# Nanobody variants against a streptococcal Knr4/Smi1-like protein

The target is a Knr4/Smi1-like domain-containing protein from Streptococcus. Its binding site combines nonpolar helical surfaces and nearby charged residues with an adjoining loop and a strand.

Target sequence: MILDILRDNGYKLEEDFSKEVAKAETILGITFAKDYREALAKFGNFEVNNHEFTGVQFENYLNIVVATVDNREYCHEDTTKMYVIEELGVDGIAIWQNSKGEIFQTIPRKEVKPEKIYDTFLEYLENEVLDSK

Starting nanobody sequence: EVKLVESGGGLVQPGGSLRLSCAASGFTGYTLEDGWYRQTPGKQRDLVADITALGGPEYGDSVKGRFTISRDNTKNTVYLQMNSLKPEDTAVYYCARLVREWRQLITYWGQGTQVTVSS

Structure prediction before any mutation:
Amino acid sequence: MILDILRDNGYKLEEDFSKEVAKAETILGITFAKDYREALAKFGNFEVNNHEFTGVQFENYLNIVVATVDNREYCHEDTTKMYVIEELGVDGIAIWQNSKGEIFQTIPRKEVKPEKIYDTFLEYLENEVLDSK
Amino acid sequence: EVKLVESGGGLVQPGGSLRLSCAASGFTGYTLEDGWYRQTPGKQRDLVADITALGGPEYGDSVKGRFTISRDNTKNTVYLQMNSLKPEDTAVYYCARLVREWRQLITYWGQGTQVTVSS
Repeated sequence: MILDILRDNGYKLEEDFSKEVAKAETILGITFAKDYREALAKFGNFEVNNHEFTGVQFENYLNIVVATVDNREYCHEDTTKMYVIEELGVDGIAIWQNSKGEIFQTIPRKEVKPEKIYDTFLEYLENEVLDSK
Repeated sequence: EVKLVESGGGLVQPGGSLRLSCAASGFTGYTLEDGWYRQTPGKQRDLVADITALGGPEYGDSVKGRFTISRDNTKNTVYLQMNSLKPEDTAVYYCARLVREWRQLITYWGQGTQVTVSS
């Protein structure tokens, strides 16, 4: 079995970020949706088609705790139930996910509620990240 | 200048209690987590307990039910109450603080305090 081979060699187990993910969830006070949690546990951080997603491997602006705490300071209180998955780098727009896996967009105005844009991370990827126009 | 200063360590008999304190000063960043770790010679530092602003405390398996972490924000001090001490709890105990400072995470460590559990 391929998974048994990887485990027996030890290399891939050291790249398991599950403990770091659980720590981030505790710090942020939220449970990550299954899809994003599994991706972070396996990859730490990742990039798709030049979109840099937040994670638990780096300790800079790509750290999910950093990005989430920083953006919550300027956004509506509903974001206390969400975590940032991507900062677009334009006008302070951030992309968030909640524990149900739903995807939201914010602007840095506390009075403006997050706007739900997709039901899942896969839909976000398909429509906003992988869609070549 | 940021500092973490542990105190309260010492020699205690098995079954006894100690209370460790970690006084924090000079921090201007956003504190995410405070924790206690311990280390015996030749081994890695092991998590003893941690506490966050939003999450409840978490404990290492060997200390659950015996140790309690708490924080007094007005004194900027973190405590570790250690009850029912065992010889296996002998170690240098370090406090640690995880801080968000200008788009990055930084962990600060104290110098450590020795706890010795012996007859």

Numbering is sequential along each chain and follows no antibody scheme. The target's helices present nonpolar I27, V65, V66 and V69, along with K23, T26, D70 and E73. Its loop supplies E59, N60, Y61 and N63, and its strand supplies E87. All structures and binding effects here are computed predictions, not laboratory measurements.

## Design 1: R100V

Variant R100V is predicted to behave as a far better binder than the start. In CDR3, R100 forms salt bridges with target D70 and E73. Valine gives these up and rests against target V66, while binder E33 stops packing against target K23. A compact nonpolar group apparently suits this helix better than a long charged one. R100V is carried forward.

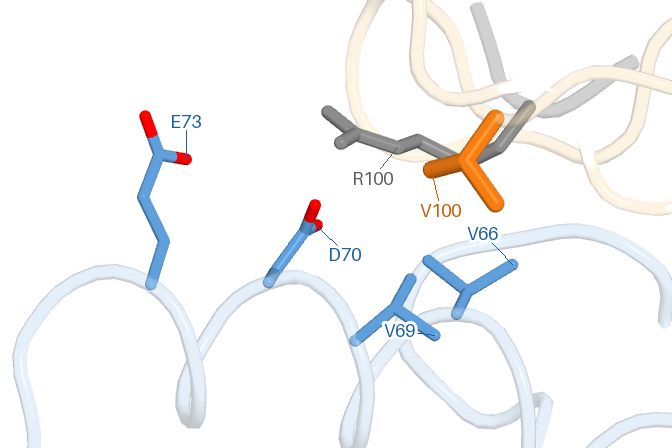
R100V, with the old side chain gray, the new one orange, and target V66, V69, D70 and E73 blue. Each close-up shows one of several predicted models, with close polar atoms joined by dashes; the text counts only contacts that most of the models share.

## Design 2: Y30W and V100N

Introducing Y30W and V100N is expected to lower binding relative to the best design so far. In CDR1, tryptophan contacts target V69 as tyrosine does. N100 stays against target V66 and adds a hydrogen bond to D70, and binder E33 regains its packing with target K23. Partly burying a polar amide may cost more than the bond returns, but neither mutation is tested alone.

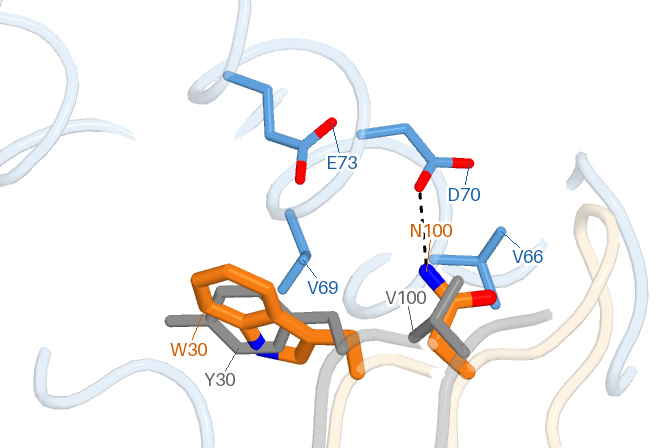
Y30W and V100N with target V66, V69, D70 and E73.

## Design 3: L32M

The prediction is that L32M weakens binding. Methionine keeps this CDR1 position's contacts with target I27 and V65 and also reaches V69, while binder Y30 gains a hydrogen bond to target E73. These added contacts do not explain the decline, though a more flexible side chain may be costlier to hold in place.

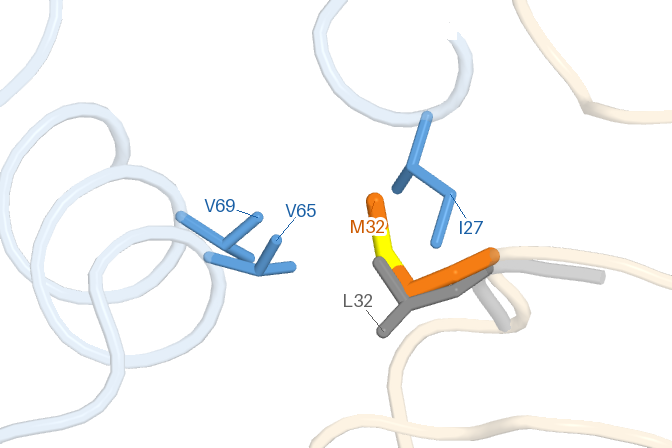
L32M beside target I27, V65 and V69.

## Design 4: Y30I and V100H

With Y30I and V100H, the modelled binder falls far short of the best design so far. I30 only grazes target V69, while H100 contacts V66 and V69 and hydrogen-bonds to D70. Binder W102 now meets target D70 and Y74, binder R103 trades packing against D70 for a backbone hydrogen bond, and binder L32 loses target V65. The pair seems to shift how the loops sit.

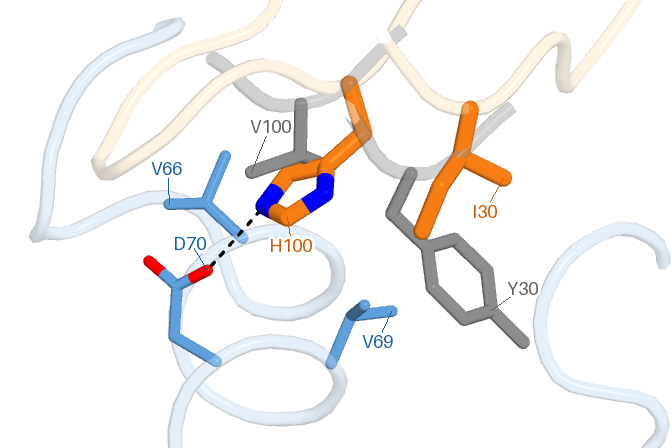
Y30I and V100H near target V66, V69 and D70.

## Design 5: Q104Y

For Q104Y, predicted binding is lower. Glutamine at this CDR3 position only brushes target E59, N60 and V66, whereas tyrosine settles against N60. The contacts offer no clear reason for the loss.

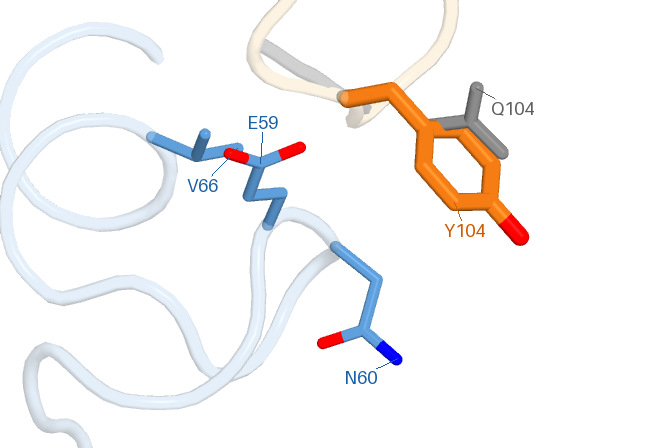
Q104Y with target E59, N60 and V66.

## Design 6: V100H and Q104E

The variant with V100H and Q104E behaves as a severely compromised binder in the prediction. E104, like glutamine, hardly engages the target. H100 again adds target V69 and a hydrogen bond to D70, and binder W102 again meets target D70 and Y74. Binder Y30 and L32 lose target V69 and V65, respectively. The recurring pattern suggests that histidine displaces CDR1, although its effect is not isolated.

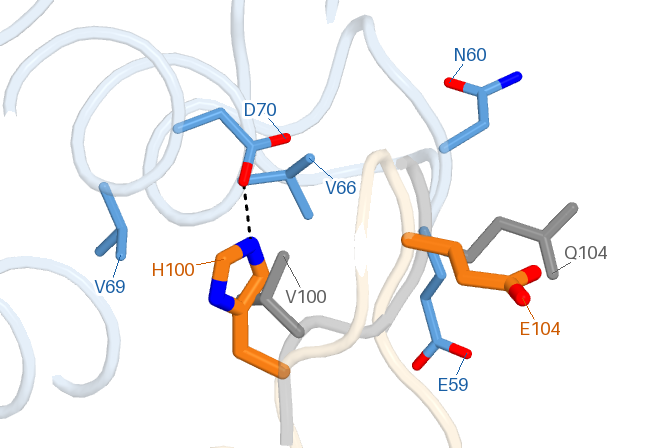
V100H and Q104E with target E59, N60, V66, V69 and D70.

## Design 7: R103N and Q104K

Introducing R103N and Q104K is predicted to lower binding sharply. In CDR3, R103 lies against target Y61 and D70 and forms salt bridges with D70 and E87. Asparagine retains only the backbone hydrogen bond to Y61, while K104 remains peripheral. Lost charge pairing is the likeliest cause, though Q104K may contribute.

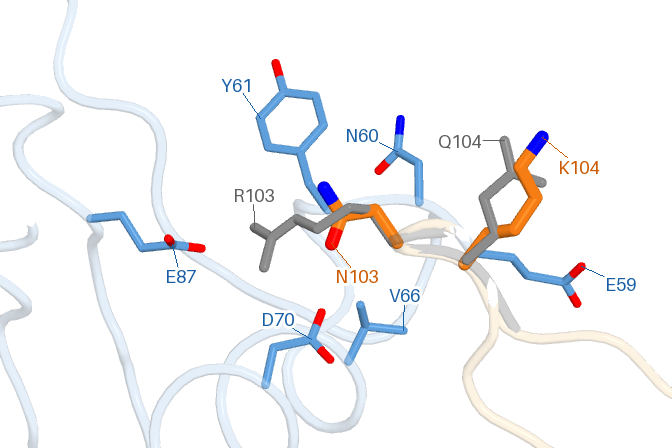
R103N and Q104K with target E59, N60, Y61, V66, D70 and E87.

## Design 8: Y30I

The expectation is that Y30I alone strengthens binding. Tyrosine contacts target V69, and isoleucine lies against both V69 and E73, so the smaller branched side chain may fit this helix more closely. This also points to V100H, alone or in combination, as the liability in design 4. Y30I joins R100V in the best design so far.

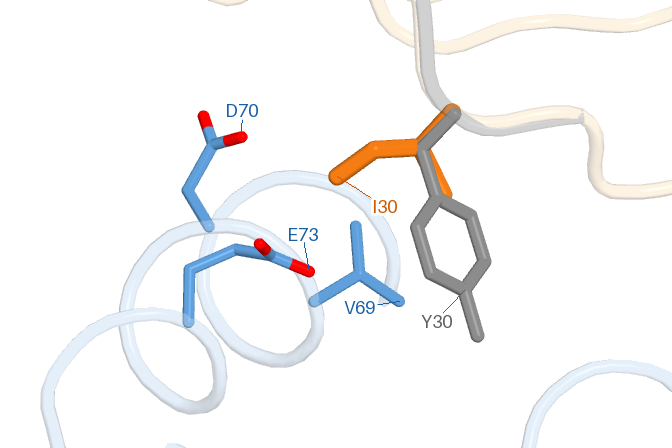
Y30I beside target V69, D70 and E73.

## Design 9: E33L and V100L

With E33L and V100L, the binder is predicted to underperform the best design so far. In CDR1, L33 loses the salt bridge to target K23 and scarcely reaches it, while binder E58 takes up the pairing. L100 contacts target V66 and V69, as valine now does. However, binder R103 stops packing against target Y61 and D70, and binder L105 against target E59. The larger L100 may disturb CDR3, but the mutations' effects are not separated.

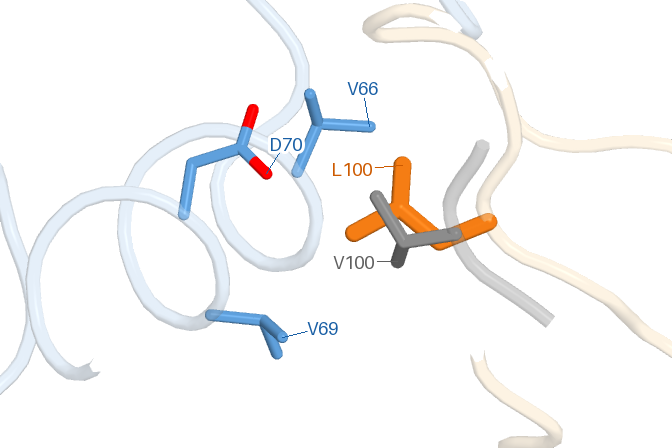
V100L with target V66, V69 and D70.

## Design 10: L32V and L105S

For L32V with L105S, computed binding is lower. V32 keeps target I27 but no longer reaches V65. In CDR3, S105 preserves the backbone hydrogen bond to target E59 but loses leucine's packing against E59, N63 and V66. Binder R103 also loses packing. Either shortening could leave the interface less well filled.

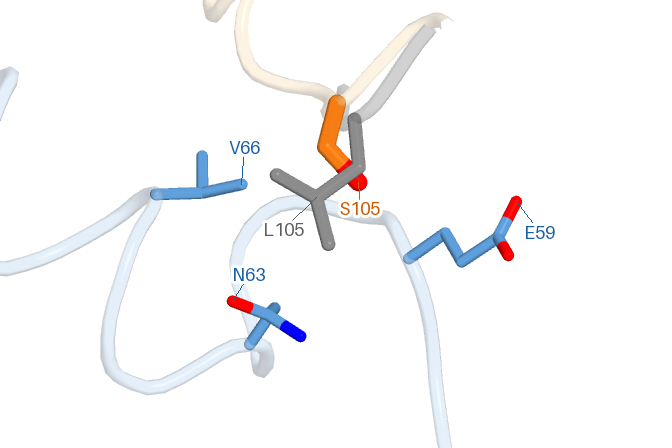
L105S near target E59, N63 and V66.

## Design 11: L105Y

Variant L105Y is modelled as a much poorer binder. Tyrosine keeps leucine's contacts, reaches target V65 and hydrogen-bonds to N63, while binder R103 stops packing against target D70. The contacts alone hardly explain so large a drop, but the ring may be too bulky for this space.

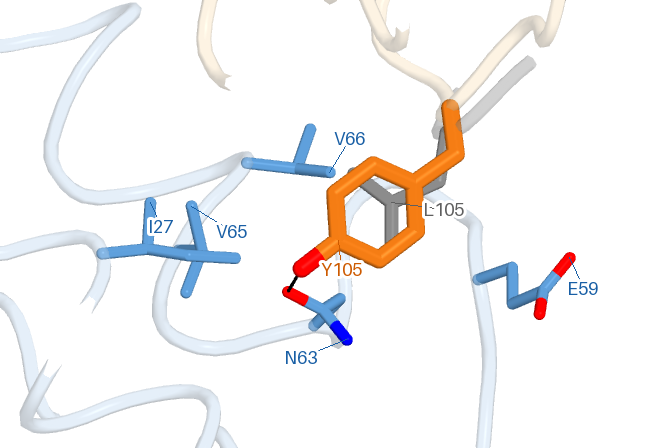
L105Y among target I27, E59, N63, V65 and V66.

## Design 12: V100I

Introducing V100I is expected to lower binding. Isoleucine touches target V66 and V69 just as valine does. Binder L54 gains target L28, but binder I30 loses target E73. Even a little extra bulk here may nudge CDR1 from its preferred position.

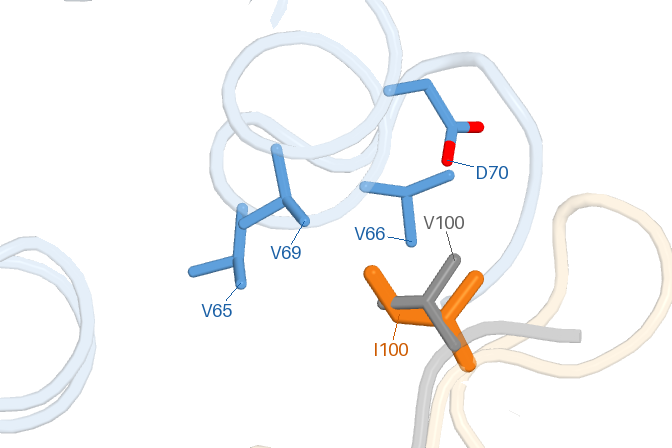
V100I with target V65, V66, V69 and D70.

## Design 13: E33W

The prediction is that E33W weakens binding. Tryptophan abandons the salt bridge with target K23 and leans on I27. Binder E58 pairs with K23 and binder L32 gains target V69, but these gains apparently do not offset a large ring that leaves K23 untouched.

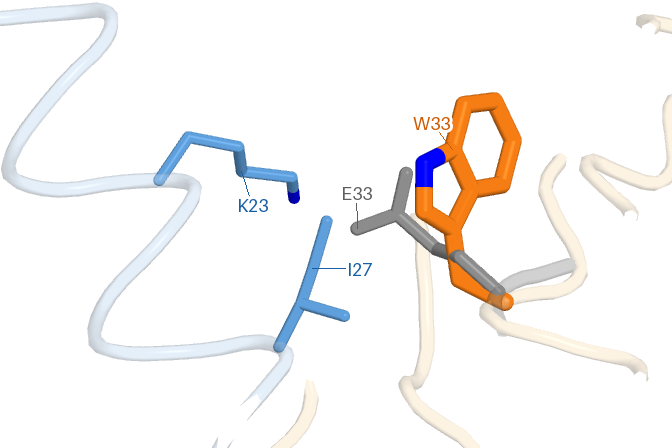
E33W beside target K23 and I27.

## Design 14: E33G

With E33G, the modelled binder underperforms the best design so far. Glycine makes no lasting target contact, and nothing replaces the salt bridge to target K23, although binder L32 gains target V69. Added backbone flexibility may also carry a cost.

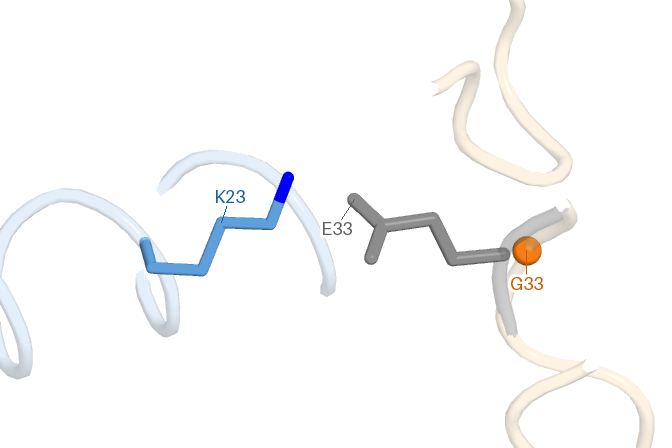
E33G with target K23.

## Design 15: E33A

For E33A, predicted binding is lower. Alanine likewise loses the salt bridge and finds no stable partner. Since it lacks glycine's flexibility, lost contact with target K23 is the simpler explanation for both results.

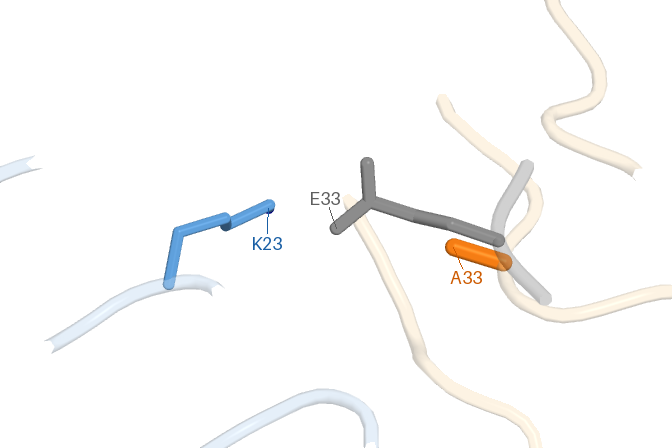
E33A with target K23.

## Design 16: V100H and T107D

The variant with V100H and T107D is predicted to be a far weaker binder. Beforehand, V100 sits against target V66 and V69, and T107 in CDR3 has no persistent target contact. The mutant cannot be placed reliably on the target, so its contacts cannot be interpreted. The result agrees with the other H100 designs without clearing T107D.

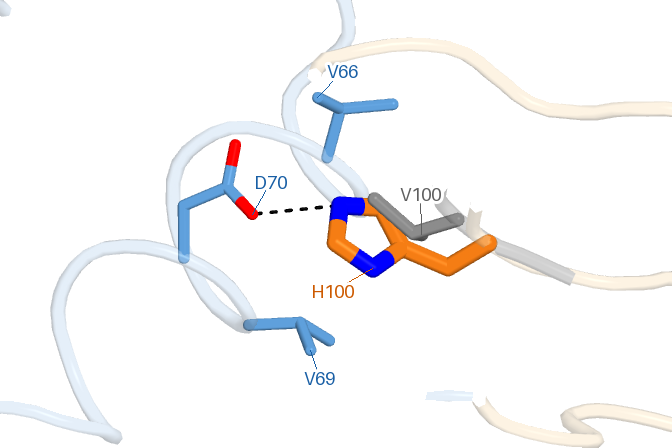
V100H with target V66, V69 and D70.

## Design 17: E33L and G56I

Introducing E33L and G56I is predicted to raise binding. L33 now packs against target K23 while binder E58 supplies the salt bridge, and binder L32 gains target V69. In CDR2, I56 lightly brushes target T26, where glycine has no steady contact. Leucine may cover the lysine's hydrocarbon stem while E58 pairs with its charge. However, E33L also appears in the less favorable design 9, and G56I is never tested alone, so the credit belongs to the pair. Both are kept.

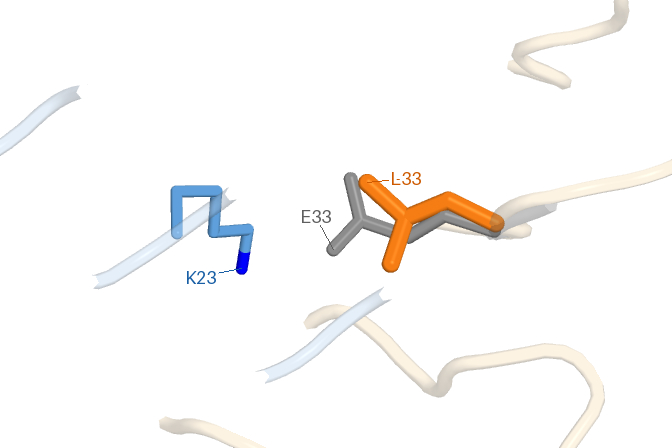
E33L beside target K23.

## The final design and what the target favors

Design 17 is the best overall. It carries Y30I, E33L, G56I and R100V and is predicted to bind far better than the start.

Final sequence: EVKLVESGGGLVQPGGSLRLSCAASGFTGITLLDGWYRQTPGKQRDLVADITALGIPEYGDSVKGRFTISRDNTKNTVYLQMNSLKPEDTAVYYCARLVVEWRQLITYWGQGTQVTVSS

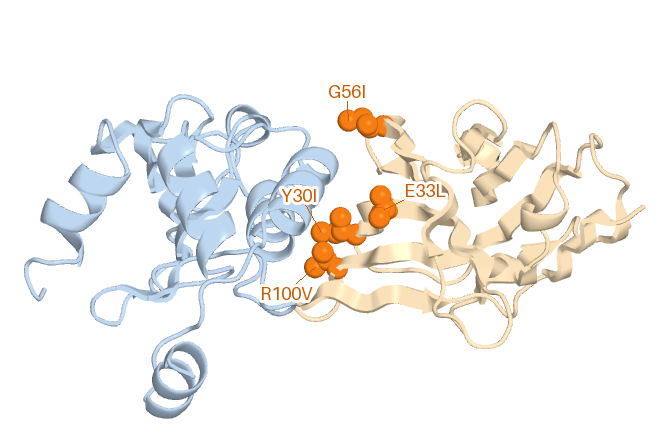
The final complex, with the target pale blue, the binder pale orange and side chains that differ from the start as orange spheres.

The predictions favor closely sized aliphatic side chains against the target's helices: binder V100 on V66 and V69, binder I30 on V69 and E73, and binder L32 on I27, V65 and V69. Along the target's loop, they favor binder R103 and L105, whose backbones hydrogen-bond to target Y61 and E59. The arginine also pairs with target D70 and E87, and the leucine fills the space by target N63 and V66.

Around target K23, the preferred arrangement is salt bridges from binder D50 and E58 and packing from L33, accompanied by I56, with binder T52 against target T26 and I27.

The predictions disfavor methionine at binder position 32, tyrosine at 104 or 105, and glycine, alanine or tryptophan at 33. Designs with larger or polar residues at 100, or shorter ones at 32, 103 and 105, also fare worse, though mostly as paired mutations. On this surface, fit appears to matter more than an added contact or hydrogen bond.